The target is a bacterial CYTH domain-containing protein: MEVRTLKPYKGFEIEKSYETKKDGTIRKESIVYSAYGLEDEIYYDSDTTLAGMKKKIDIYLNGAKSLDEIINR

The starting antibody Fv, numbered sequentially along each chain: VH: EVQLVQSGAEVKKPGESLKISCKGSGYTSTIKNIGWVRQMPGKGLEWMGIIGIGNSRTRYSPSFQGQVTISADKSITTAYLQWSSLKASDTAMYYCARATEEVRPTAYALWGQGTLVTVSS VL: DIVMTQTPLSSPVTLGQPASISCRSSQSRFGNSPLYRLSWLQQRPGQPPRLLIYEVSKRFSGVPDRFSGSGAGTDFTLKISRVEAEDVGVYYCMQFLQMPYTFGGGTKVEIK

Predicted structure:
Amino acid sequence: MEVRTLKPYKGFEIEKSYETKKDGTIRKESIVYSAYGLEDEIYYDSDTTLAGMKKKIDIYLNGAKSLDEIINR
Amino acid sequence: EVQLVQSGAEVKKPGESLKISCKGSGYTSTIKNIGWVRQMPGKGLEWMGIIGIGNSRTRYSPSFQGQVTISADKSITTAYLQWSSLKASDTAMYYCARATEEVRPTAYALWGQGTLVTVSS
Amino acid sequence: DIVMTQTPLSSPVTLGQPASISCRSSQSRFGNSPLYRLSWLQQRPGQPPRLLIYEVSKRFSGVPDRFSGSGAGTDFTLKISRVEAEDVGVYYCMQFLQMPYTFGGGTKVEIK
């Protein structure tokens, strides 16, 4: 298991985790990006892509509710 | 040196409200979050939720969402666990916990002494 | 939710003999991602939990070296190389990687 801390994004620390195969190459299906609050160190969410994780953070910071929640008001 | 000190034991009746506390003492600037853990008599540990002390950002276990309220007062580095209407099944030991610098943020290394809550008619 | 399953439920052990406690997760976090924020706690009778092992295999400060952790994927083990009287209690694994955080059901270690 390899774990790398990436550049913070809008108040979140993002960790990239993955496994390597016996030959030292990355097991691509194991790649996960996880966001933790930089101040509070609390887990927020994860995604299989960095862009996906950043999108989830952007939605959170804009205060948007889920589409279902908004529609069903 | 850094400690979590919980409020004292409580004996309550069903339907009563209750708010128990977990206060950091010592070098409290290192306390970023506090988690709450329930242990029913003779049972295992159950994670209830966690709160960021400085920002009050709160995450609950689905089993406890809507059953309790977790809150914080950052000025005194204190987390709270609160019931609006206690049930007999809330009888349990309640612990607070958090990481220390050695294990931060990967494990609970610092634990309060526990608060026993007894709810009986 | 990641379910943590511990075996055995009870482990009676003769003083000075080894003990081995298993913890299995229902899944890695996203398909094949391993659970690396796995810890072991000890709860002696009448006491709060105490951290023994964090990040699968790292011994916390002040924990005797007779305690060791290992594991990969979804399978994790706590070993006590020579059980002492003060090791009596209940041991829990806990994952601290994905919400909700979850504990194993516990393993009682007792002297027979």

All structures and binding effects described here, however plausible, are computed rather than measured.

What happens when the starting design, our first parent, takes VH I51L + VL M99R?

Prediction: The modelled interface deteriorates sharply. VL M99 in CDR-L3 rests against target Y43, whereas arginine only grazes I42 and Y43, and the antibody shifts. In CDR-H2, VH 51 loses its faint contact with target I42. Methionine probably suits the aromatic ring better than a charged group does, though either mutation could be responsible.

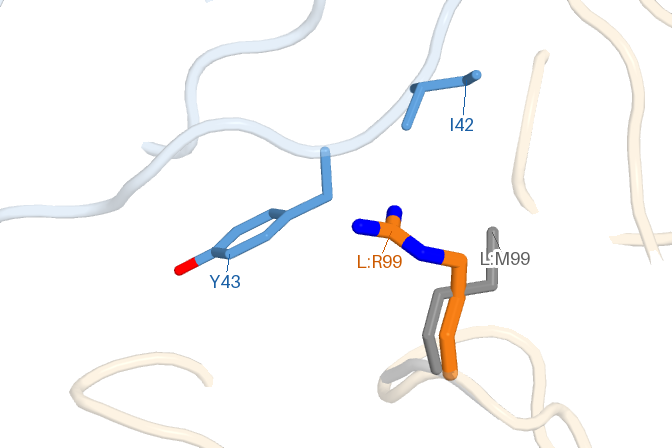
VL M99R near target I42 and Y43, with the parent overlaid on the new pose; old side chains are gray, new ones orange and target residues blue. Each close-up shows one of several predicted models, with close polar atoms joined by dashes; the text goes by what most predictions agree on, which may be fewer bonds.

How does VH K32N + VL R29S + VL Y36M fare?

Prediction: It is predicted to bind far worse, and no reliable complex emerges. In the parent, VH K32 in CDR-H1 lies against target D40 and E41. In CDR-L1, VL R29 hydrogen-bonds to target S17 and S34, while VL Y36 covers M1 and V3 and bonds to E15. Removing two positive charges plausibly hurts against so acidic a surface.

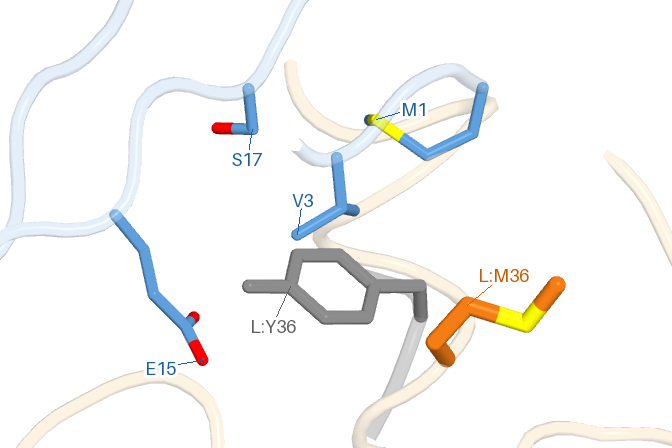
VL Y36M, placed on the parent's pose, with target M1, V3, E15 and S17.

What about VH N33I + VH G52N, in CDR-H1 and CDR-H2?

Prediction: Computed binding goes down. VH N33 hydrogen-bonds to the backbone of target D40 and touches I42. Isoleucine has no side-chain donor and instead lies along E39, D40 and E41. The new VH N52 bonds to the backbone of target E39, but the pose moves and VH N55 loses its bond to D40. The added contacts apparently do not repay those displaced.

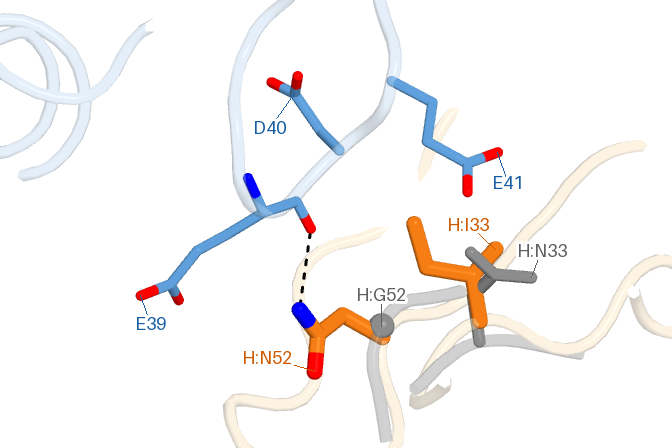
VH N33I + VH G52N by target E39, D40 and E41, with the parent overlaid on the new pose.

And VH N33L + VL R37K?

Prediction: A large predicted loss, with no dependable pose to inspect. Leucine cannot reproduce the asparagine's hydrogen bond either. VL R37 in CDR-L1 forms a salt bridge with target E15 and a hydrogen bond with target Y36; lysine keeps the charge but offers fewer bonding directions. This variant cannot separate the two effects.

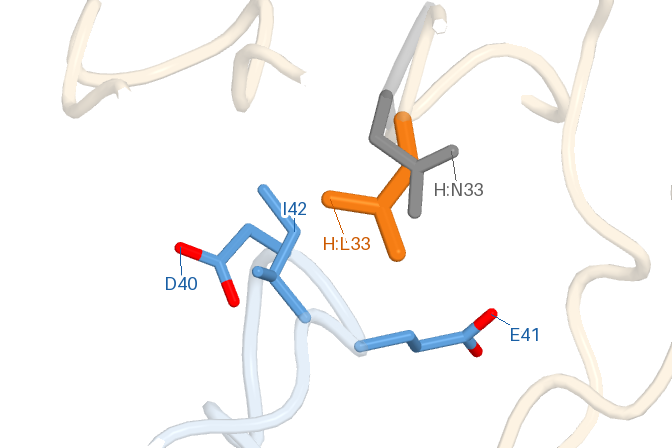
VH N33L, placed on the parent's pose, with target D40, E41 and I42.

What follows from VH K32H + VH N55H + VL N32Y?

Prediction: These mutations are predicted to diminish binding greatly. Rings replace two VH side chains that meet target D40, and a CDR-L1 asparagine that meets target E29. Crowding or the lost lysine charge may matter, but the complex is too uncertain to tell.

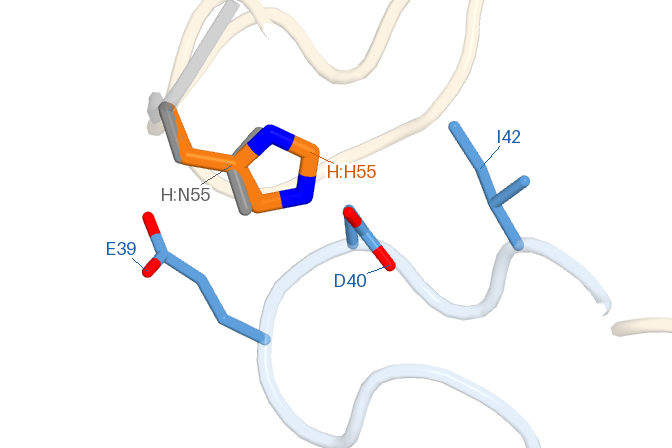
VH N55H, placed on the parent's pose, with target E39, D40 and I42.

How does the interface respond to VH G52F + VL Y36W?

Prediction: The modelled interface deteriorates severely, leaving no trustworthy arrangement. VH G52 sits close to target D40 and I42, where a phenyl ring may lack room. Tryptophan at VL 36 also adds bulk, and removes the hydroxyl available to target E15.

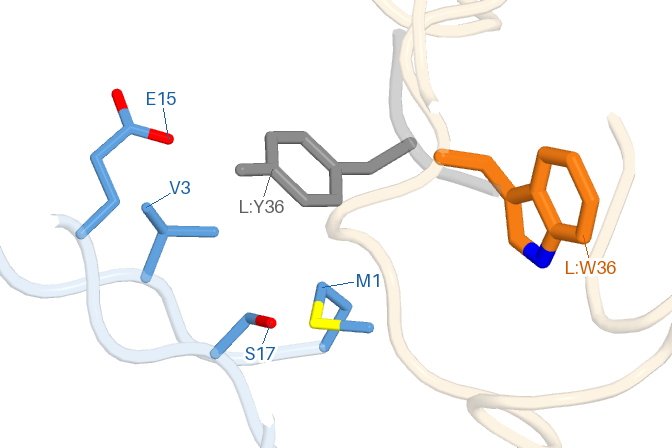
VL Y36W, placed on the parent's pose, with target M1, V3, E15 and S17.

What does VH N33G + VL S33D do?

Prediction: Computed binding goes down steeply. Glycine gives up the hydrogen bond to target D40 and the packing against I42. In CDR-L1, aspartate only brushes target V32. The antibody moves, and VL R37 loses its salt bridge to target E15. Repulsion between the new aspartate and the acidic surface may contribute.

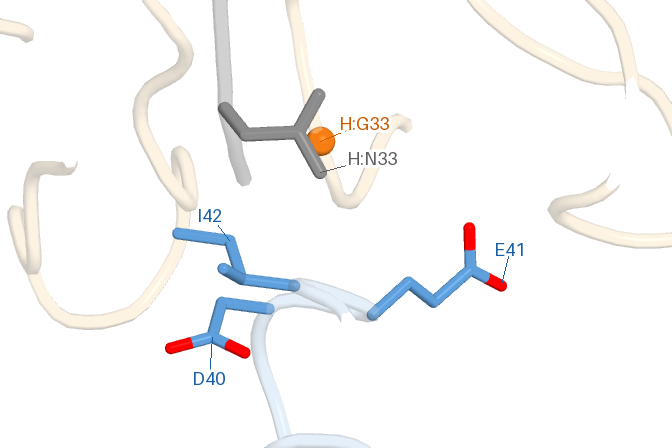
VH N33G with target D40, E41 and I42.

Where does VH N33I + VH I51V + VL R37K lead?

Prediction: To a large predicted loss, without a credible pose. Valine trims a side chain that scarcely reaches target I42, while the other mutations alter partners of target D40 and E15. Every replacement of VH N33 so far accompanies a loss, which suggests its polar side chain is useful, although none is tested alone.

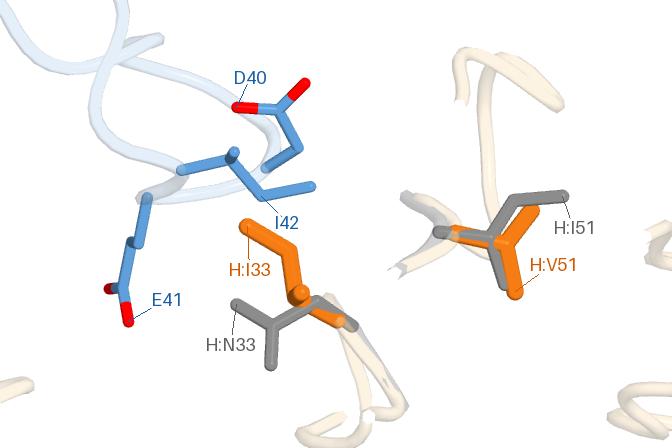
VH N33I + VH I51V, placed on the parent's pose, with target D40, E41 and I42.

What should we expect of VL S33A + VL Q98E?

Prediction: The modelled interface improves, and this variant becomes the parent. Alanine only skims target V32, while the CDR-L3 glutamate settles against Y43 more fully than glutamine does. Elsewhere, VL R29 gains a salt bridge to target D45, VL Y36 meets target S17, and VH P105 meets target Y36. The benefit may therefore come largely through other residues seating better.

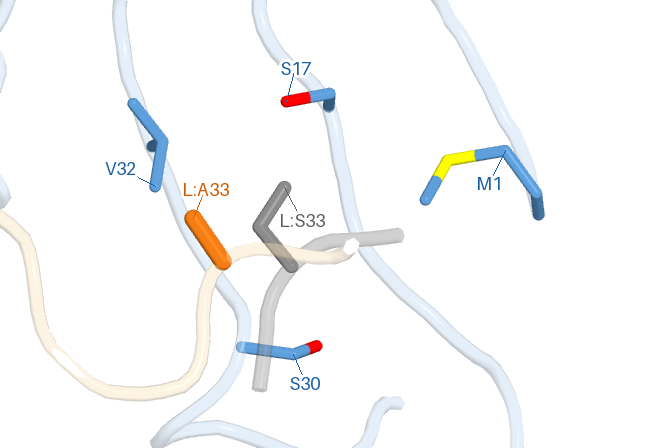
VL S33A with target M1, S17, S30 and V32.

How does VH N33S + VH T106R compare with this parent?

Prediction: Computed binding is essentially unchanged, so the parent stays. Serine still touches target I42 but loses the bond to D40. In CDR-H3, arginine adds a salt bridge to target E15, while VH P105 leaves target Y36. These effects may cancel; evidently the VH N33 hydrogen bond is dispensable in this combination.

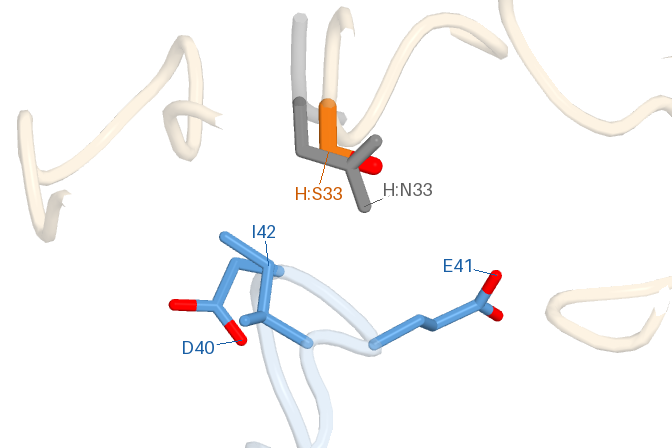
VH N33S with target D40, E41 and I42.

What comes of VL R29L + VL A33S?

Prediction: The variant is predicted to bind much worse. Leucine forfeits the salt bridge to target D45 and finds no lasting partner, and the restored serine only grazes V32 and S46. As the pose shifts, VH R57, VH R104 and VL F30 lose packing contacts, although VH R104 gains a salt bridge to target E13. Arginine at VL 29 seems worthwhile despite the nearby positive charge of target K56.

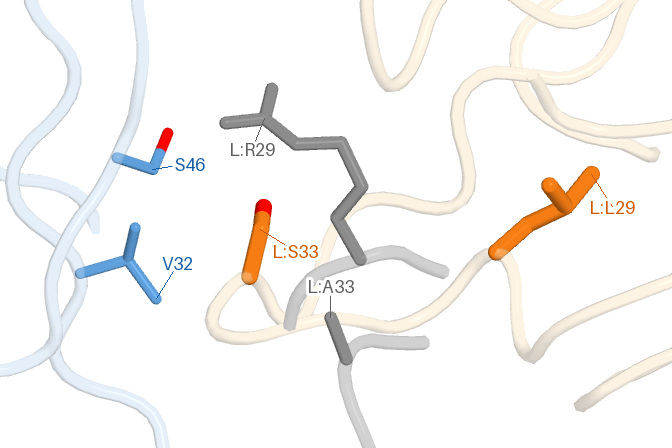
VL R29L + VL A33S by target V32 and S46, with the parent overlaid on the new pose.

What is the effect of VH A99P + VL Y36H?

Prediction: A predicted gain, and both mutations are carried forward. Histidine keeps the contact with target M1 but gives up those with V3 and S17. VH 99 has no persistent target contact before or after. The contacts do not explain the gain, though proline might steady the base of CDR-H3.

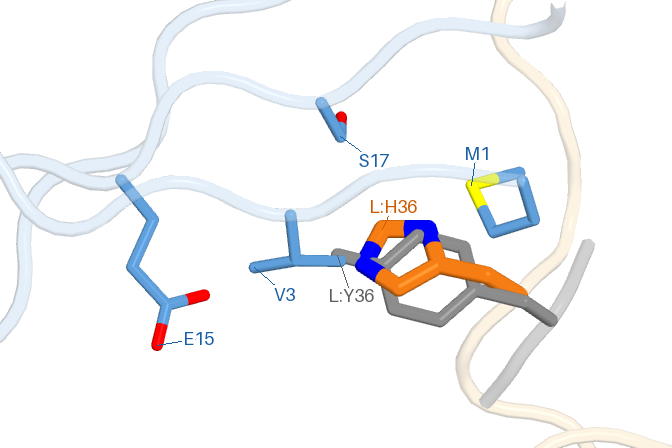
VL Y36H with target M1, V3, E15 and S17.

What about three tryptophans, VH I51W + VH T106W + VL R37W?

Prediction: Computed binding falls a long way. VH W106 hydrogen-bonds to target Y36, but VH W51 hardly reaches I42, and VL W37 cannot keep the salt bridge to E15. The antibody shifts, breaking the bonds from VH N55 to target D40 and from VH R59 to the Y44 backbone. Lost charge and added bulk are both plausible causes.

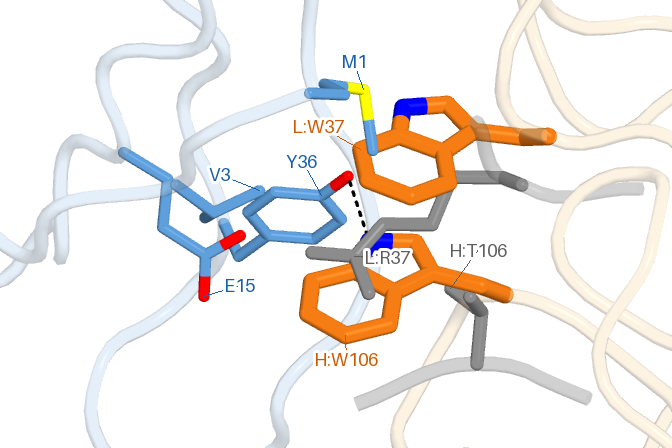
VL R37W + VH T106W with target M1, V3, E15 and Y36.

And VH T106S + VL R37K?

Prediction: The modelled interface holds about level, and the parent is retained. Lysine preserves the salt bridge to target E15, and serine loses only a glancing contact with target Y36. Either positive side chain appears to serve here, which casts suspicion on the VH mutations in the earlier variants containing VL R37K.

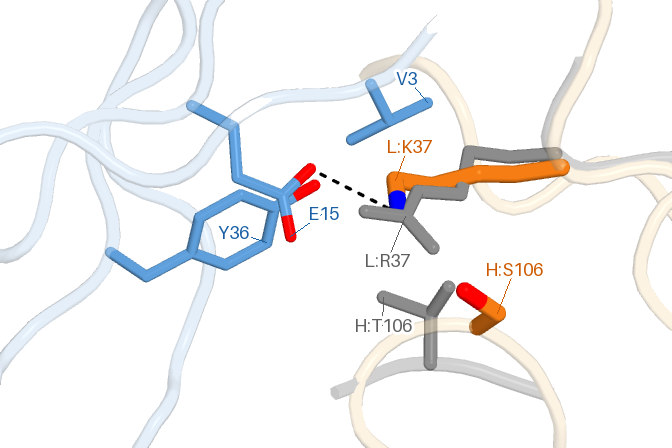
VL R37K + VH T106S with target V3, E15 and Y36.

How does VH R57G + VL N32M + VL M99D turn out?

Prediction: It is predicted to diminish binding markedly. VH R57 in CDR-H2 does several jobs on the target: it pairs with D40, bonds to the I42 backbone, and lies against hydrophobic I42, L67 and I71. Glycine surrenders nearly all of this, a likely source of the loss. Meanwhile, VL M32 moves from target E29 to M1 and V32, VL P34 loses M1 and E19, and VL D99 still touches Y43.

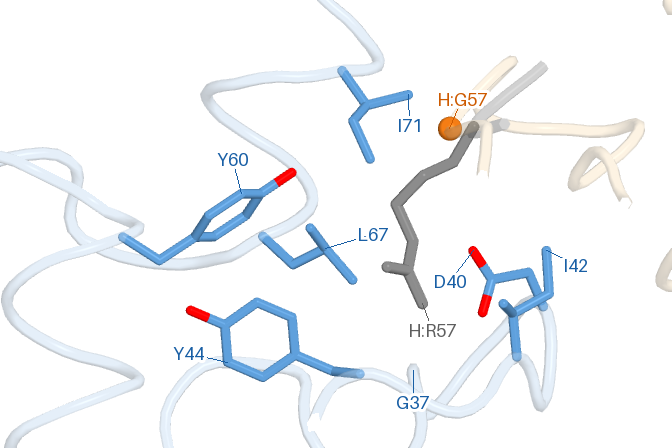
VH R57G with target G37, D40, I42, Y44, Y60, L67 and I71.

What happens with VH N55Q + VL G31P + VL R37K?

Prediction: The combination is predicted to boost binding and becomes the parent. Glutamine, one methylene longer than asparagine, trades the hydrogen bond to target D40 for bonds to E39 and D68 while staying against I71. Lysine keeps the bridge to E15. VL P31 makes no regular contact but may shape CDR-L1, where VL R29 gains a bond to target Y43 and VL F30 gains V32 and T48. VL E98 lets go of target Y43. No single mutation can claim the credit.

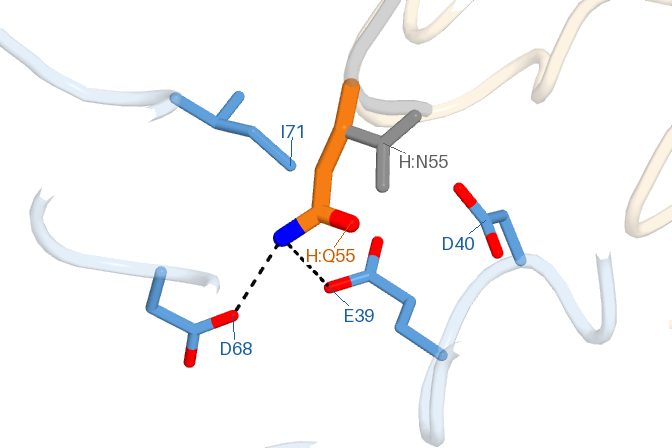
VH N55Q with target E39, D40, D68 and I71.

What does VH R59I + VL R29Y bring?

Prediction: A heavy predicted loss. VH R59 in CDR-H2 hydrogen-bonds to the backbone of target Y43 and Y44, which an isoleucine side chain cannot do. Tyrosine at VL 29 abandons target D45 and Y43 and merely brushes S46. VH Q55 and VH R57 lose contacts too, suggesting that one or both replaced arginines help position the wider interface.

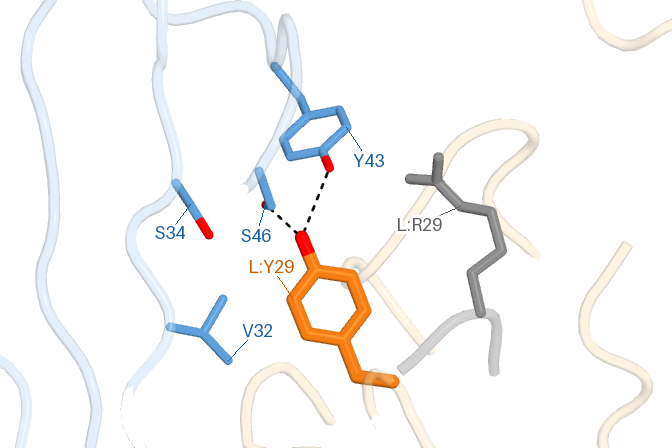
VL R29Y by target V32, S34, Y43 and S46, with the parent overlaid on the new pose.

How about VH G52H + VL P34N?

Prediction: The modelled interface deteriorates substantially. The CDR-L1 asparagine keeps proline's contacts with target M1 and E19 and adds hydrogen bonds to E19, while histidine presses against D40. Yet VH Q55 loses its bond to target D68 and its packing on E39 and I71. Every larger residue tried at VH 52 accompanies a loss, so a side chain there may disturb CDR-H2; losing proline's rigidity could also cost something.

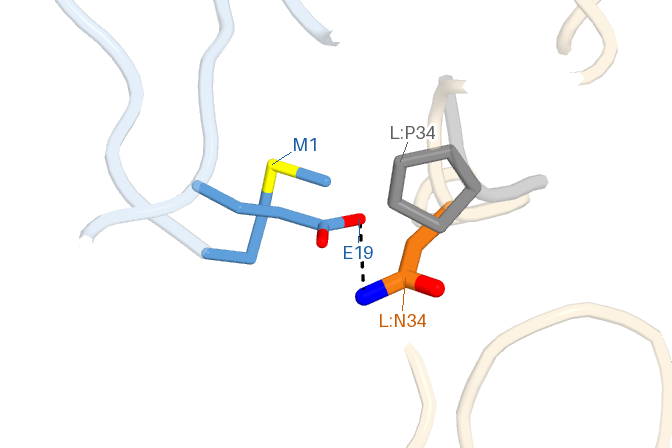
VL P34N with target M1 and E19.

The best design overall carries VH N55Q + VH A99P + VL G31P + VL S33A + VL Y36H + VL R37K + VL Q98E. Its interface is modelled with confidence, and it is predicted to bind far better than the starting antibody.

Its sequence: VH: EVQLVQSGAEVKKPGESLKISCKGSGYTSTIKNIGWVRQMPGKGLEWMGIIGIGQSRTRYSPSFQGQVTISADKSITTAYLQWSSLKASDTAMYYCARPTEEVRPTAYALWGQGTLVTVSS VL: DIVMTQTPLSSPVTLGQPASISCRSSQSRFPNAPLHKLSWLQQRPGQPPRLLIYEVSKRFSGVPDRFSGSGAGTDFTLKISRVEAEDVGVYYCMQFLEMPYTFGGGTKVEIK

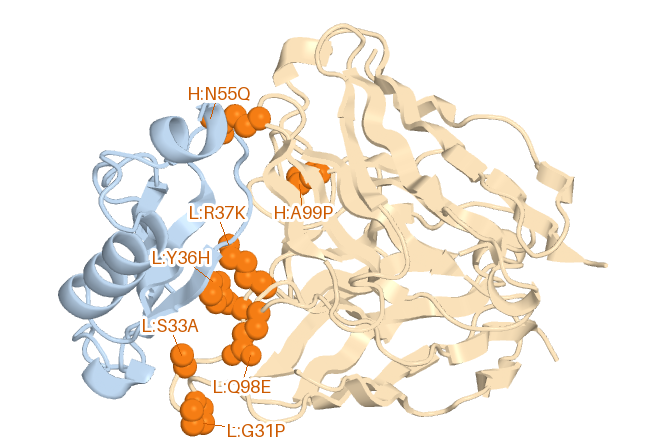
The whole final complex, with the target pale blue, the binder pale orange and side chains that differ from the start as orange spheres.

What, then, does this target want from a binder? The predictions favor positive side chains placed against its acidic residues: VH R57 at D40, VH R104 at E13 and E41, VH K32 beside D40 and E41, VL R29 at D45, and lysine or arginine at VL 37 for E15. They also favor hydrogen-bond donors for the target's exposed backbone, with VH N33 at D40 and VH R59 at Y43 and Y44, and a glutamine at VH 55 that reaches target E39 and D68.

Nonpolar packing completes the modelled interface: VH I50 on target I42, VL M99 on Y43, VL F30 across V32 and S46 to T48, and VL P34 and VL H36 on M1. Small residues are favored at VH 52 and VL 33, and prolines at VH 99 and VL 31 accompany predicted gains without steady contacts of their own.

The predictions argue against removing the interface arginines' charge, enlarging VH 52, making VH 33 hydrophobic, or accepting a new hydrogen bond at the price of established contacts. Because the mutations always arrive in groups, each of these preferences remains an inference.